The target is a DUF4911 domain-containing protein from Desulfuromonadales.

Target sequence: MENTFEYRYFSLPPQDIAYLRFILESYDGLCFMRTLDNRSGVIEVAWPVSQRADAQQLLAALQEEITLYEIAPPEEIPPL

Starting binder: NNYEEMSDREKFVFLKNLLKEKVKEKYGKEIPKKEARKESREILRELAREIYEEHGIPYNEEYAIFAIISVLQ

The two are predicted to dock like this:
């Protein structure tokens, strides 16, 4: 299978978005994040399939530290 | 090292770092993240293609996008 990416969507308190981005960026090359709605705290996190286990482990550790709920993909997602 | 032997993470970091260097070389500073987002993406896509060509590696759209978004963040 060629490289493909998984995209997941989360809800979290808006004041924690900057912290989450800071932590995710410290794991260089593991995943990327973009904010879909700053006011309501909706974000997209994505990773190559080959990195799924590592990315999910990091997100699970973060879920113990901050309120971070996985949600269904929003109906309107801006193109990358 | 040989790009083909790199893990996916190594490939991303390699591409991201080269993309940052090309931006600095051509513009002397970071591309504005908010104001020129559409134009910045097009510029970065072209720079990414240049990197693939210069290093003789097969173009991969999703990796290029991954690197571009990381630069814009």
């Amino acid at each position: 299978m060629e490289n493909t990416f998984e995209y997941r969507y989360f809800s979290l308190p808006p004041q924690d978005i900057a912290y989450l981005r800071f932590i995710l960026e410290s794991y260089d090359g593991l995943c990327f994040m973009r904010t879909l709605d700053n006011r309501s705290g909706v974000i997209e996190v994505a990773w190559p399939v080959s990195q799924r286990a590592d990315a999910q482990q990091l997100l699970a550790a973060l879920q113990e530290e901050i309120t971070l709920y996985e949600i269904a993909p929003p109906e309107e997602i801006p193109p990358l | 090292n040989n790009y083909e032997e790199m893990s996916d993470r190594e490939k991303f970091v390699f591409l991201k770092n080269l993309l940052k260097e090309k931006v600095k070389e051509k513009y002397g500073k970071e591309i504005p993240k908010k104001e020129a987002r559409k134009e910045s993406r097009e510029i970065l896509r072209e720079l990414a293609r240049e990197i693939y060509e210069e290093h003789g590696i097969p173009y991969n759209e999703e990796y290029a996008i991954f690197a571009i978004i990381s630069v814009l963040q």

The target's site combines aromatic strand residues (Phe5, Tyr7, Phe32) with loops around Asn3, Asp28 to Cys31, Ser50 and Leu80. The binder, a 73-residue helical miniprotein, meets it mainly through helices 1 and 3. Each trial makes substitutions in the current lead, initially the starting binder. All structures and outcomes here are computed predictions, unverified by measurement.

## Trial 1: positions 9 and 62

With p.Arg9Gln/p.Glu62Arg, binding is expected to decrease relative to the current lead. Binder Arg9 hydrogen-bonds to the target's Asp28 backbone, and binder Glu62 rests against target Phe5. The variant cannot be placed reliably, so what becomes of these contacts is unknown.

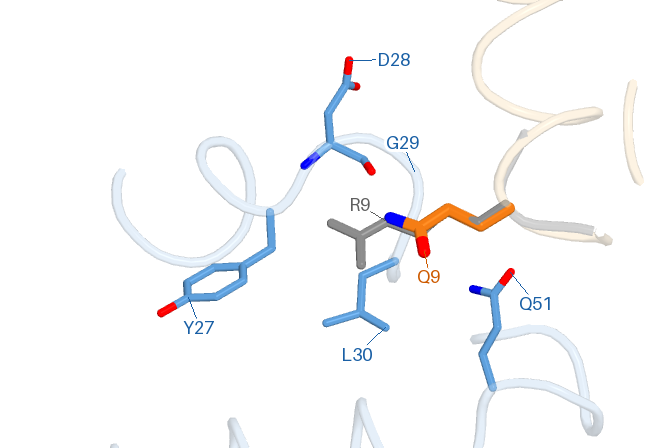
The p.Arg9Gln variant overlaid on the earlier pose near target Asp28, Gly29 and Leu30, with the old side chain gray, the new orange and target residues blue. Dashes in these pictures mark polar contacts in a single prediction; the text goes by what most predictions agree on, which may be fewer bonds.

## Trial 2: positions 65 and 73

The modeled complex suggests that p.Ile65Val/p.Gln73Asn leaves binding about level. Both shorter side chains keep their contacts, valine with target Leu80 and asparagine with the target's Met33 backbone, so the extra length seems dispensable. The current lead stays.

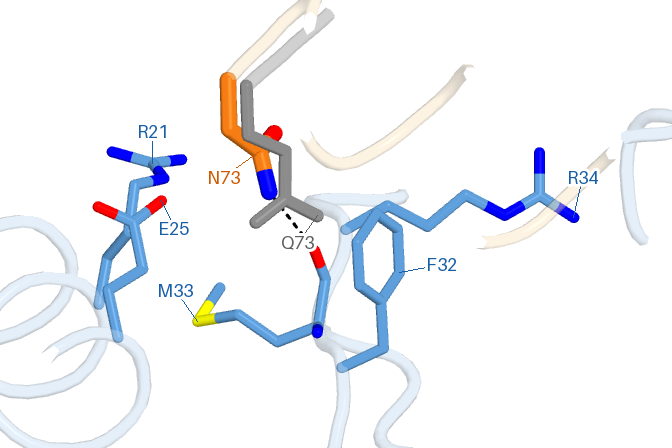
The p.Gln73Asn substitution near target Arg21 and Met33.

## Trial 3: positions 12, 35 and 66

The predicted outcome of p.Phe12Met/p.Glu35Leu/p.Phe66Trp is improved engagement, and the variant becomes the current lead. Tryptophan keeps the packing against target Phe5 and Phe32, reaches Ala46 and Leu80, and hydrogen-bonds to Tyr7. Binder residue 12 shifts from target Gly29 to Phe32, while binder residue 35 makes no lasting contact. The larger ring and flexible methionine may fit well together, but their contributions cannot be separated.

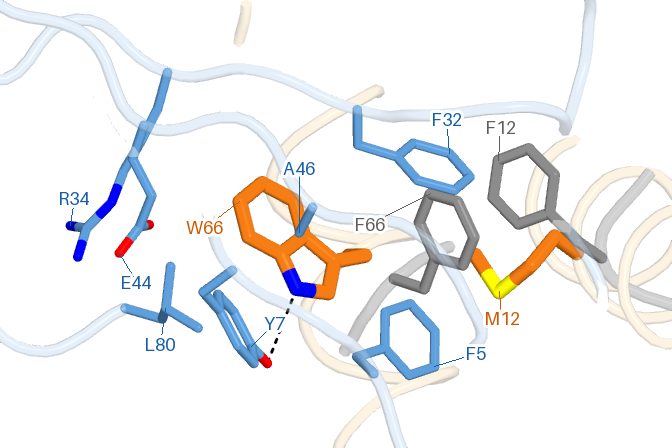
The p.Phe12Met/p.Phe66Trp substitutions among target Phe5, Tyr7 and Phe32.

## Trial 4: positions 8 and 63

The binder is altered by p.Asp8Glu/p.Tyr63His, and its predicted grip loosens sharply. Glutamate keeps the charge but loses the hydrogen bond to target Ser50, perhaps because it is too long. Histidine gives up tyrosine's packing against target Phe5, and binder Trp66 also loses some packing.

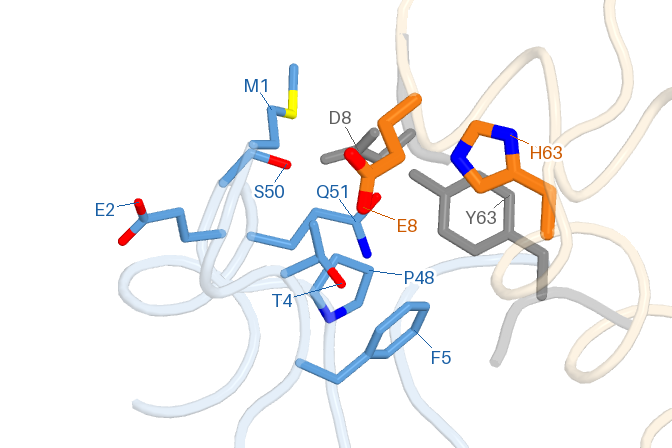
The p.Asp8Glu/p.Tyr63His substitutions near target Phe5, Pro48 and Ser50.

## Trial 5: positions 8 and 12

With p.Asp8Arg/p.Met12Ser, binding is expected to fall far below that of the current lead. No dependable bound arrangement emerges. Replacing the aspartate that bonds to target Ser50 and the methionine that covers target Phe32 plausibly removes both polar and nonpolar support.

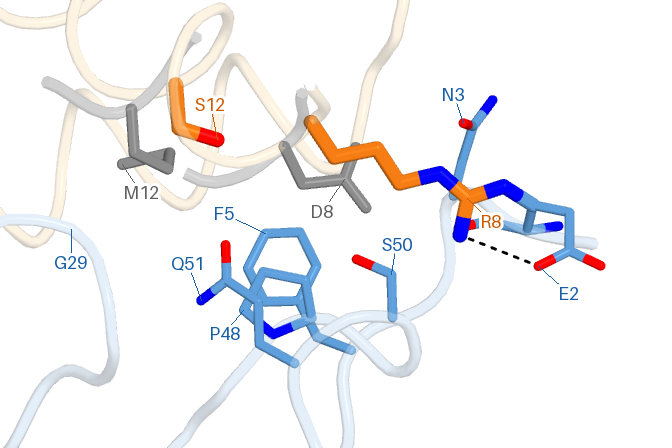
The p.Asp8Arg/p.Met12Ser substitutions with target Gly29, Pro48 and Ser50.

## Trial 6: positions 11, 41 and 60

Modeling suggests that p.Lys11Val/p.Arg41Tyr/p.Asn60Thr loosens binding. The original residues touch the target marginally at most, whereas their replacements lie against target Met1, Leu80 and Asn3, respectively. These added contacts do not explain the loss.

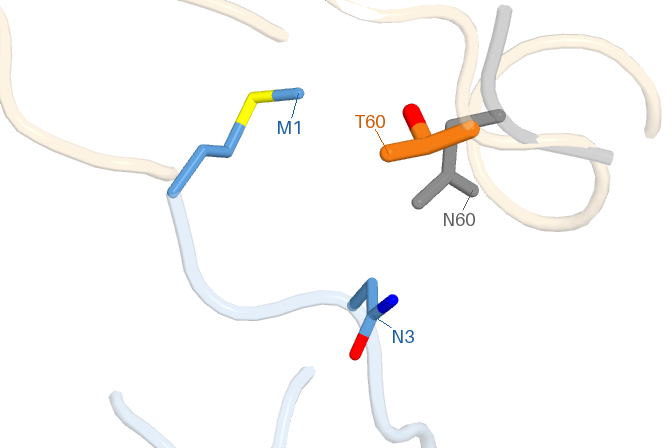
The p.Asn60Thr substitution beside target Met1 and Asn3.

## Trial 7: positions 62 and 65

For p.Glu62Asp/p.Ile65Tyr, the computed outcome is a loss of engagement. Aspartate preserves glutamate's hydrogen bonds to target Tyr7 and the Phe5 backbone. Tyrosine adds a bond to target Arg34, but binder Trp66 loses target Leu80 and binder Gln73 loses its bond to target Arg21. The bulky new ring may displace its neighbors.

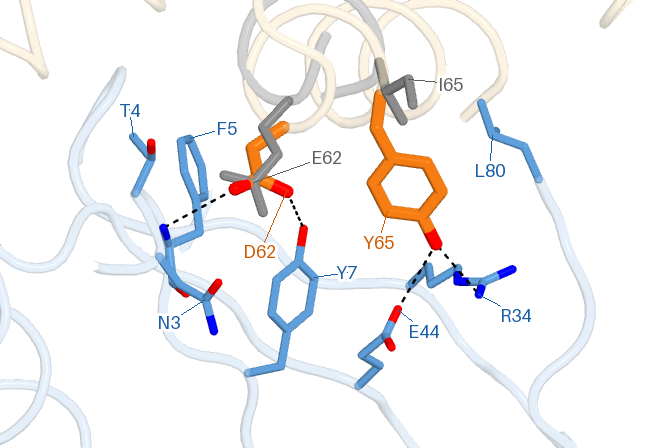
The p.Glu62Asp/p.Ile65Tyr substitutions near target Phe5, Tyr7, Arg34 and Leu80.

## Trial 8: positions 4, 9 and 69

The binder takes on p.Glu4Lys/p.Arg9His/p.Ile69Arg, and its modeled grip weakens greatly. Its placement is uncertain, so any explanation is tentative. Histidine may not reach the target's Asp28 backbone as arginine does, and a charge replaces the isoleucine against target Leu80. Binder Glu4 has no stable contact to lose.

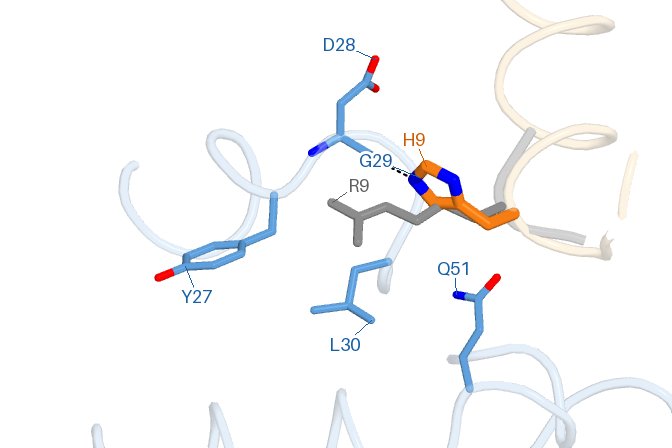
The p.Arg9His substitution with target Asp28, Gly29 and Leu30.

## Trial 9: positions 66 and 69

Once p.Trp66Phe/p.Ile69Leu is introduced, binding is expected to increase, making this the current lead. The restored phenylalanine gives up tryptophan's wider reach and sits against target Gly29 and Phe32. Binder Leu69 and Ile65 join it on Phe32, while binder Met12 moves to target Phe5 and Pro48. This repacking may be the benefit, and tryptophan is evidently not required.

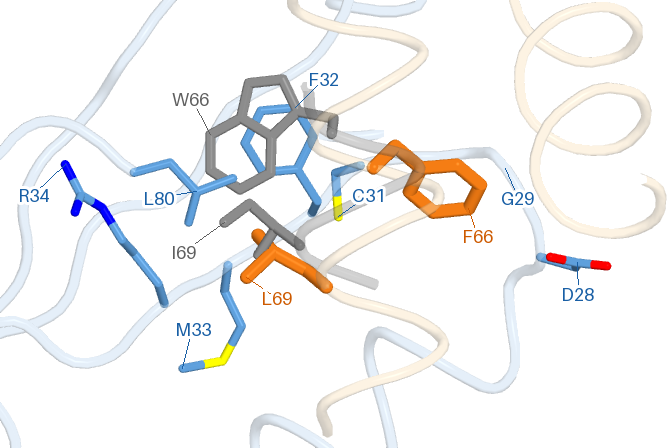
The p.Trp66Phe/p.Ile69Leu substitutions around target Gly29, Phe32 and Leu80.

## Trial 10: positions 9 and 12

The modeled complex indicates that p.Arg9Gln/p.Met12Thr loosens binding substantially. Glutamine keeps the bond to the target's Asp28 backbone but no longer covers Leu30. Threonine trades methionine's packing against target Phe5, Gly29 and Pro48 for a bond to the Gly29 backbone, probably poor compensation for the lost nonpolar contact.

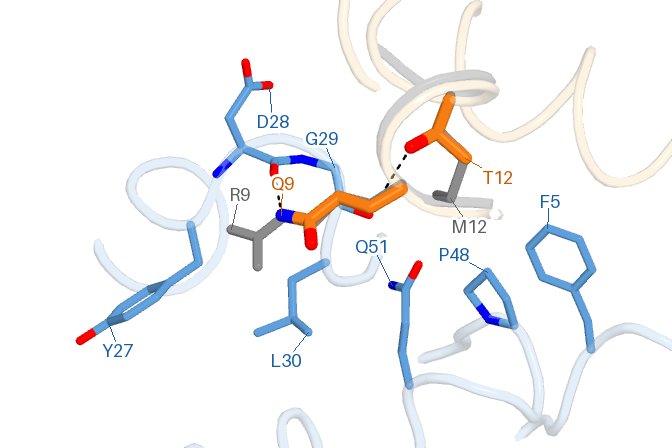
The p.Arg9Gln/p.Met12Thr substitutions near target Asp28, Gly29 and Pro48.

## Trial 11: positions 12 and 66

The predicted result of p.Met12Leu/p.Phe66Ser is a large loss of engagement. Leucine keeps methionine's partners, while serine still meets target Phe32 but loses Gly29. Removing an aromatic ring from this nonpolar patch is a likely cause, although leucine's branched shape may also matter.

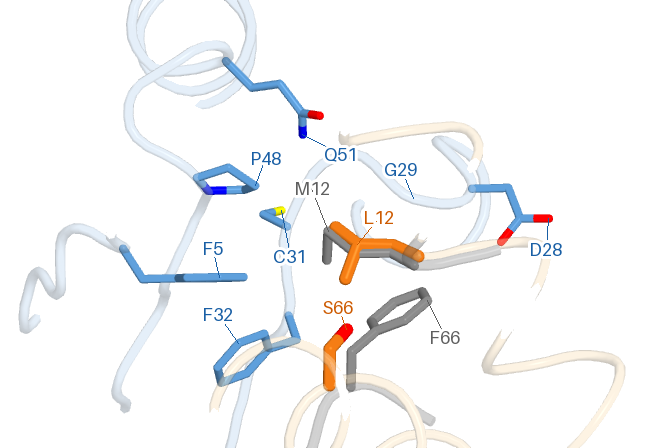
The p.Met12Leu/p.Phe66Ser substitutions near target Phe5, Gly29 and Phe32.

## Trial 12: positions 8, 29 and 65

The binder receives p.Asp8Gln/p.Lys29Ser/p.Ile65Ser, and its predicted hold becomes much weaker. Glutamine retains contact with target Pro48 and Ser50 but lacks aspartate's charge. Binder Ser65 keeps target Leu80 and loses Phe32, and its hydroxyl may suit that oily surface poorly. Binder residue 29 stays off the interface.

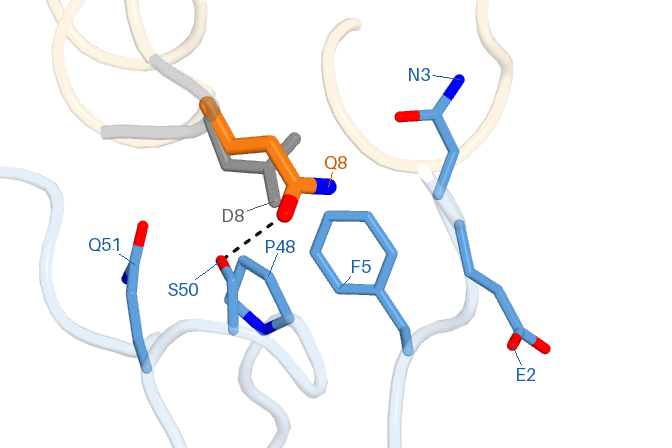
The p.Asp8Gln substitution beside target Pro48 and Ser50.

## Trial 13: positions 8 and 13

With p.Asp8Gln/p.Val13Arg, binding is expected to drop steeply. Glutamine again keeps aspartate's contacts, and arginine adds a hydrogen bond to the target's Asp28 backbone while preserving valine's packing there. The contacts leave the drop unexplained, though replacing binder Asp8 recurs among the large losses.

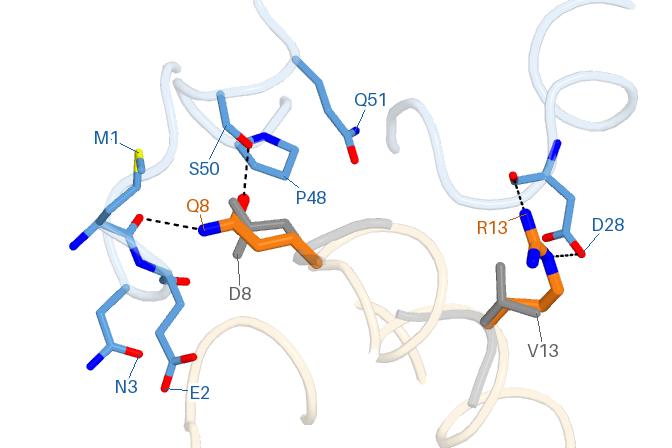
The p.Asp8Gln/p.Val13Arg substitutions near target Asp28, Pro48 and Ser50.

## Trial 14: positions 65 and 71

Modeling suggests that p.Ile65Ala/p.Val71Ile tightens binding, and both substitutions carry forward. Alanine still touches target Phe32 and Leu80, and binder Leu69 now reaches target Arg34. The smaller side chain may let helix 3 settle better, while binder Ile71, without a steady target contact, could act through the fold.

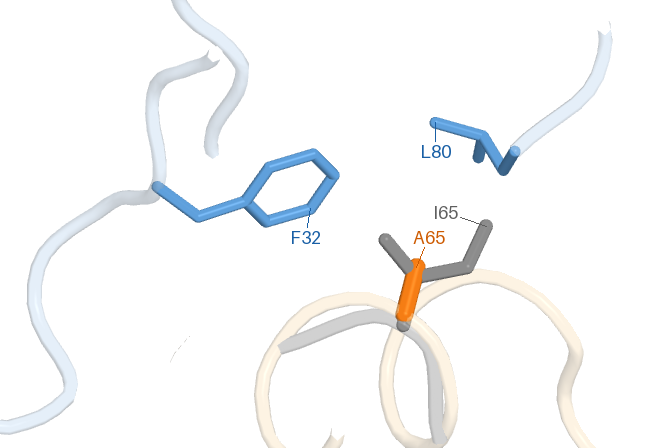
The p.Ile65Ala substitution beside target Phe32 and Leu80.

## Trial 15: positions 11 and 52

The computed outcome of p.Lys11Arg/p.Tyr52Phe is better engagement, and this becomes the current lead. Arginine, like lysine, only grazes target Asn3, and binder residue 52 remains off the interface. The effect may be indirect: binder Asp8 gains a hydrogen bond to target Asn3, and binder Glu62 gains packing against target Phe32.

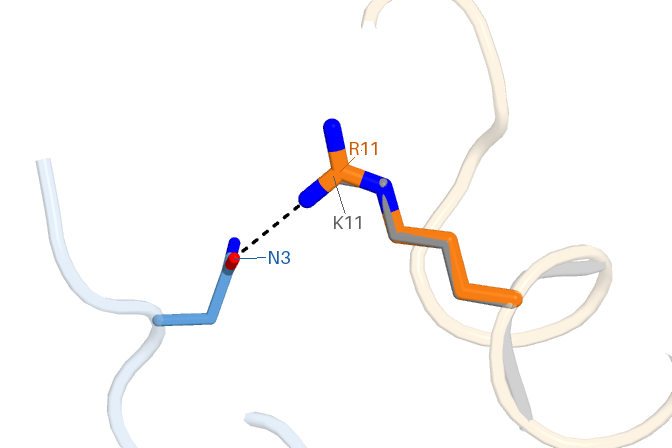
The p.Lys11Arg substitution near target Asn3.

## Trial 16: positions 63 and 66

The binder is changed by p.Tyr63Glu/p.Phe66Leu, and its modeled grip loosens. Glutamate keeps contact with target Asn3 and Phe5. Leucine stays on target Phe32 but leaves Gly29 and Cys31 for Phe5, Ala46 and Leu80. Binder Met12 also loses target Gly29 and Pro48, so weaker coverage of the Gly29 loop may contribute.

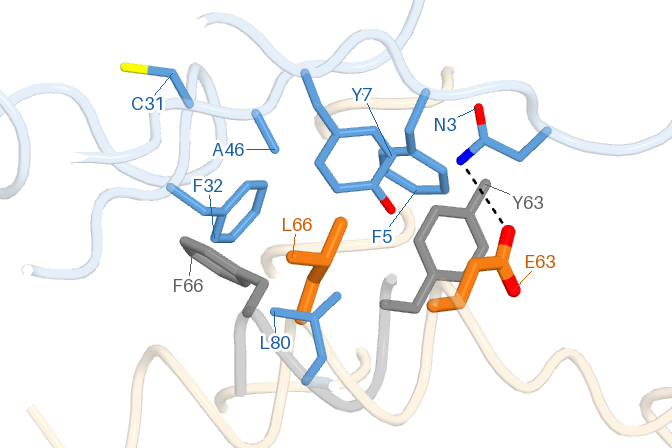
The p.Tyr63Glu/p.Phe66Leu substitutions among target Asn3, Phe5 and Phe32.

## Trial 17: positions 12, 61 and 69

Once p.Met12Leu/p.Glu61Arg/p.Leu69Val is introduced, binding is expected to decrease greatly. Binder residue 12 keeps its partners, but arginine loses glutamate's contact with target Leu80, and the shorter valine no longer reaches target Arg34. Binder Glu62 and Ala65 also leave target Phe32, suggesting that helix 3 sits less snugly.

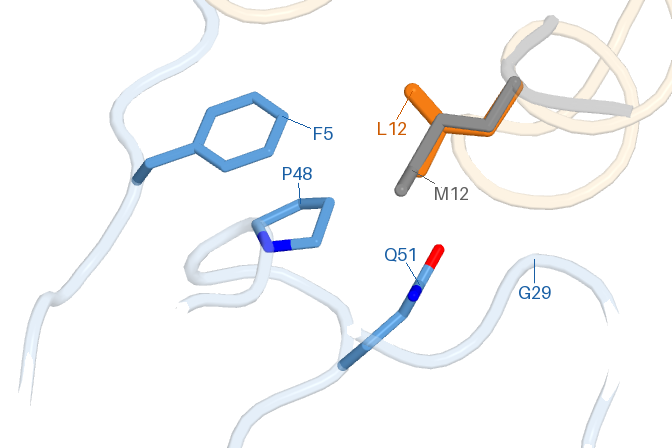
The p.Met12Leu substitution near target Phe5, Gly29 and Pro48.

## Trial 18: positions 60, 62 and 69

The modeled complex suggests that p.Asn60Glu/p.Glu62Gln/p.Leu69Phe loosens binding sharply. Binder Glu60 makes no lasting contact, and glutamine keeps the bond to target Tyr7 but loses Phe32. Phenylalanine retains leucine's partners, yet its bulk may shift the binder, whose hydrogen bonds to target Asn3 and Met33 disappear.

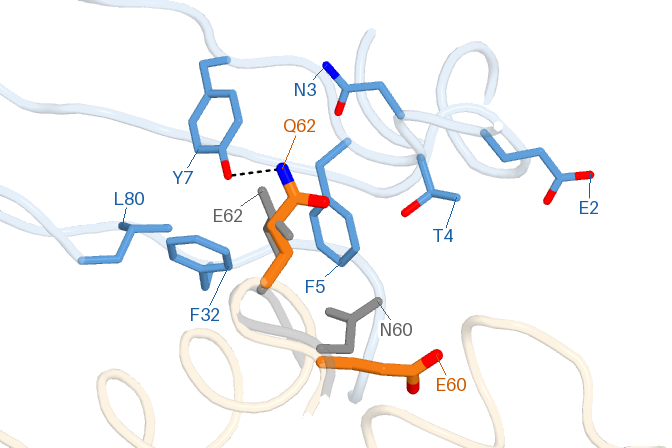
The p.Asn60Glu/p.Glu62Gln substitutions near target Asn3, Tyr7 and Phe32.

## The resulting design and the target's preferences

The best design is that of trial 15, predicted to bind far better than the start. It carries p.Lys11Arg/p.Phe12Met/p.Glu35Leu/p.Tyr52Phe/p.Ile65Ala/p.Ile69Leu/p.Val71Ile, and its interface is modeled with confidence.

Final binder: NNYEEMSDRERMVFLKNLLKEKVKEKYGKEIPKKLARKESREILRELAREIFEEHGIPYNEEYAAFAILSILQ

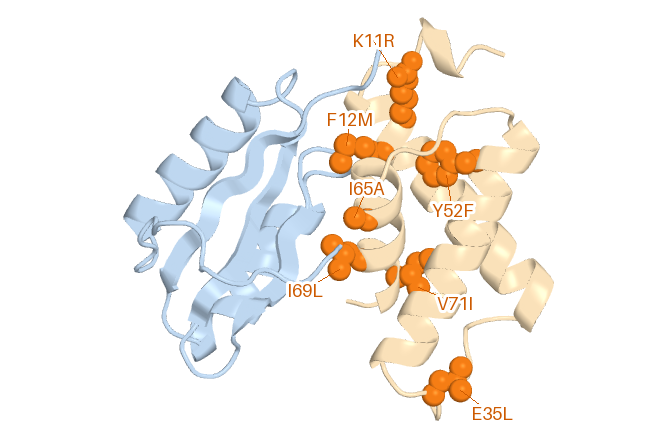
The final complex, with the target pale blue, the binder pale orange and side chains that differ from the start as orange spheres.

Every trial combines substitutions, so preferences at single positions are inferences. On binder helix 3, the predictions favor a nonpolar cluster around target Phe32: small alanine at 65, aromatic phenylalanine at 66 and leucine at 69. Around it, binder Glu62, Tyr63 and Gln73 hydrogen-bond to target Tyr7, Asn3 and the Met33 backbone, respectively.

On helix 1, they favor short, acidic Asp8 for target Asn3 and Ser50, long Arg9 along the target's Asp28 to Leu30 loop, and flexible Met12 against target Phe5, Gly29 and Pro48. Binder Lys16 forms a salt bridge with target Asp28 but is never varied.

The predictions disfavor variants that replace binder Asp8, Arg9, Glu62 or Tyr63, put small polar residues at 12, 65 or 66, use leucine at 12 or 66, or add aromatic bulk at 65 or 69. Extra peripheral contacts or hydrogen bonds are no assurance of better predicted binding, and the fit around target Phe32 and Gly29 appears to matter more.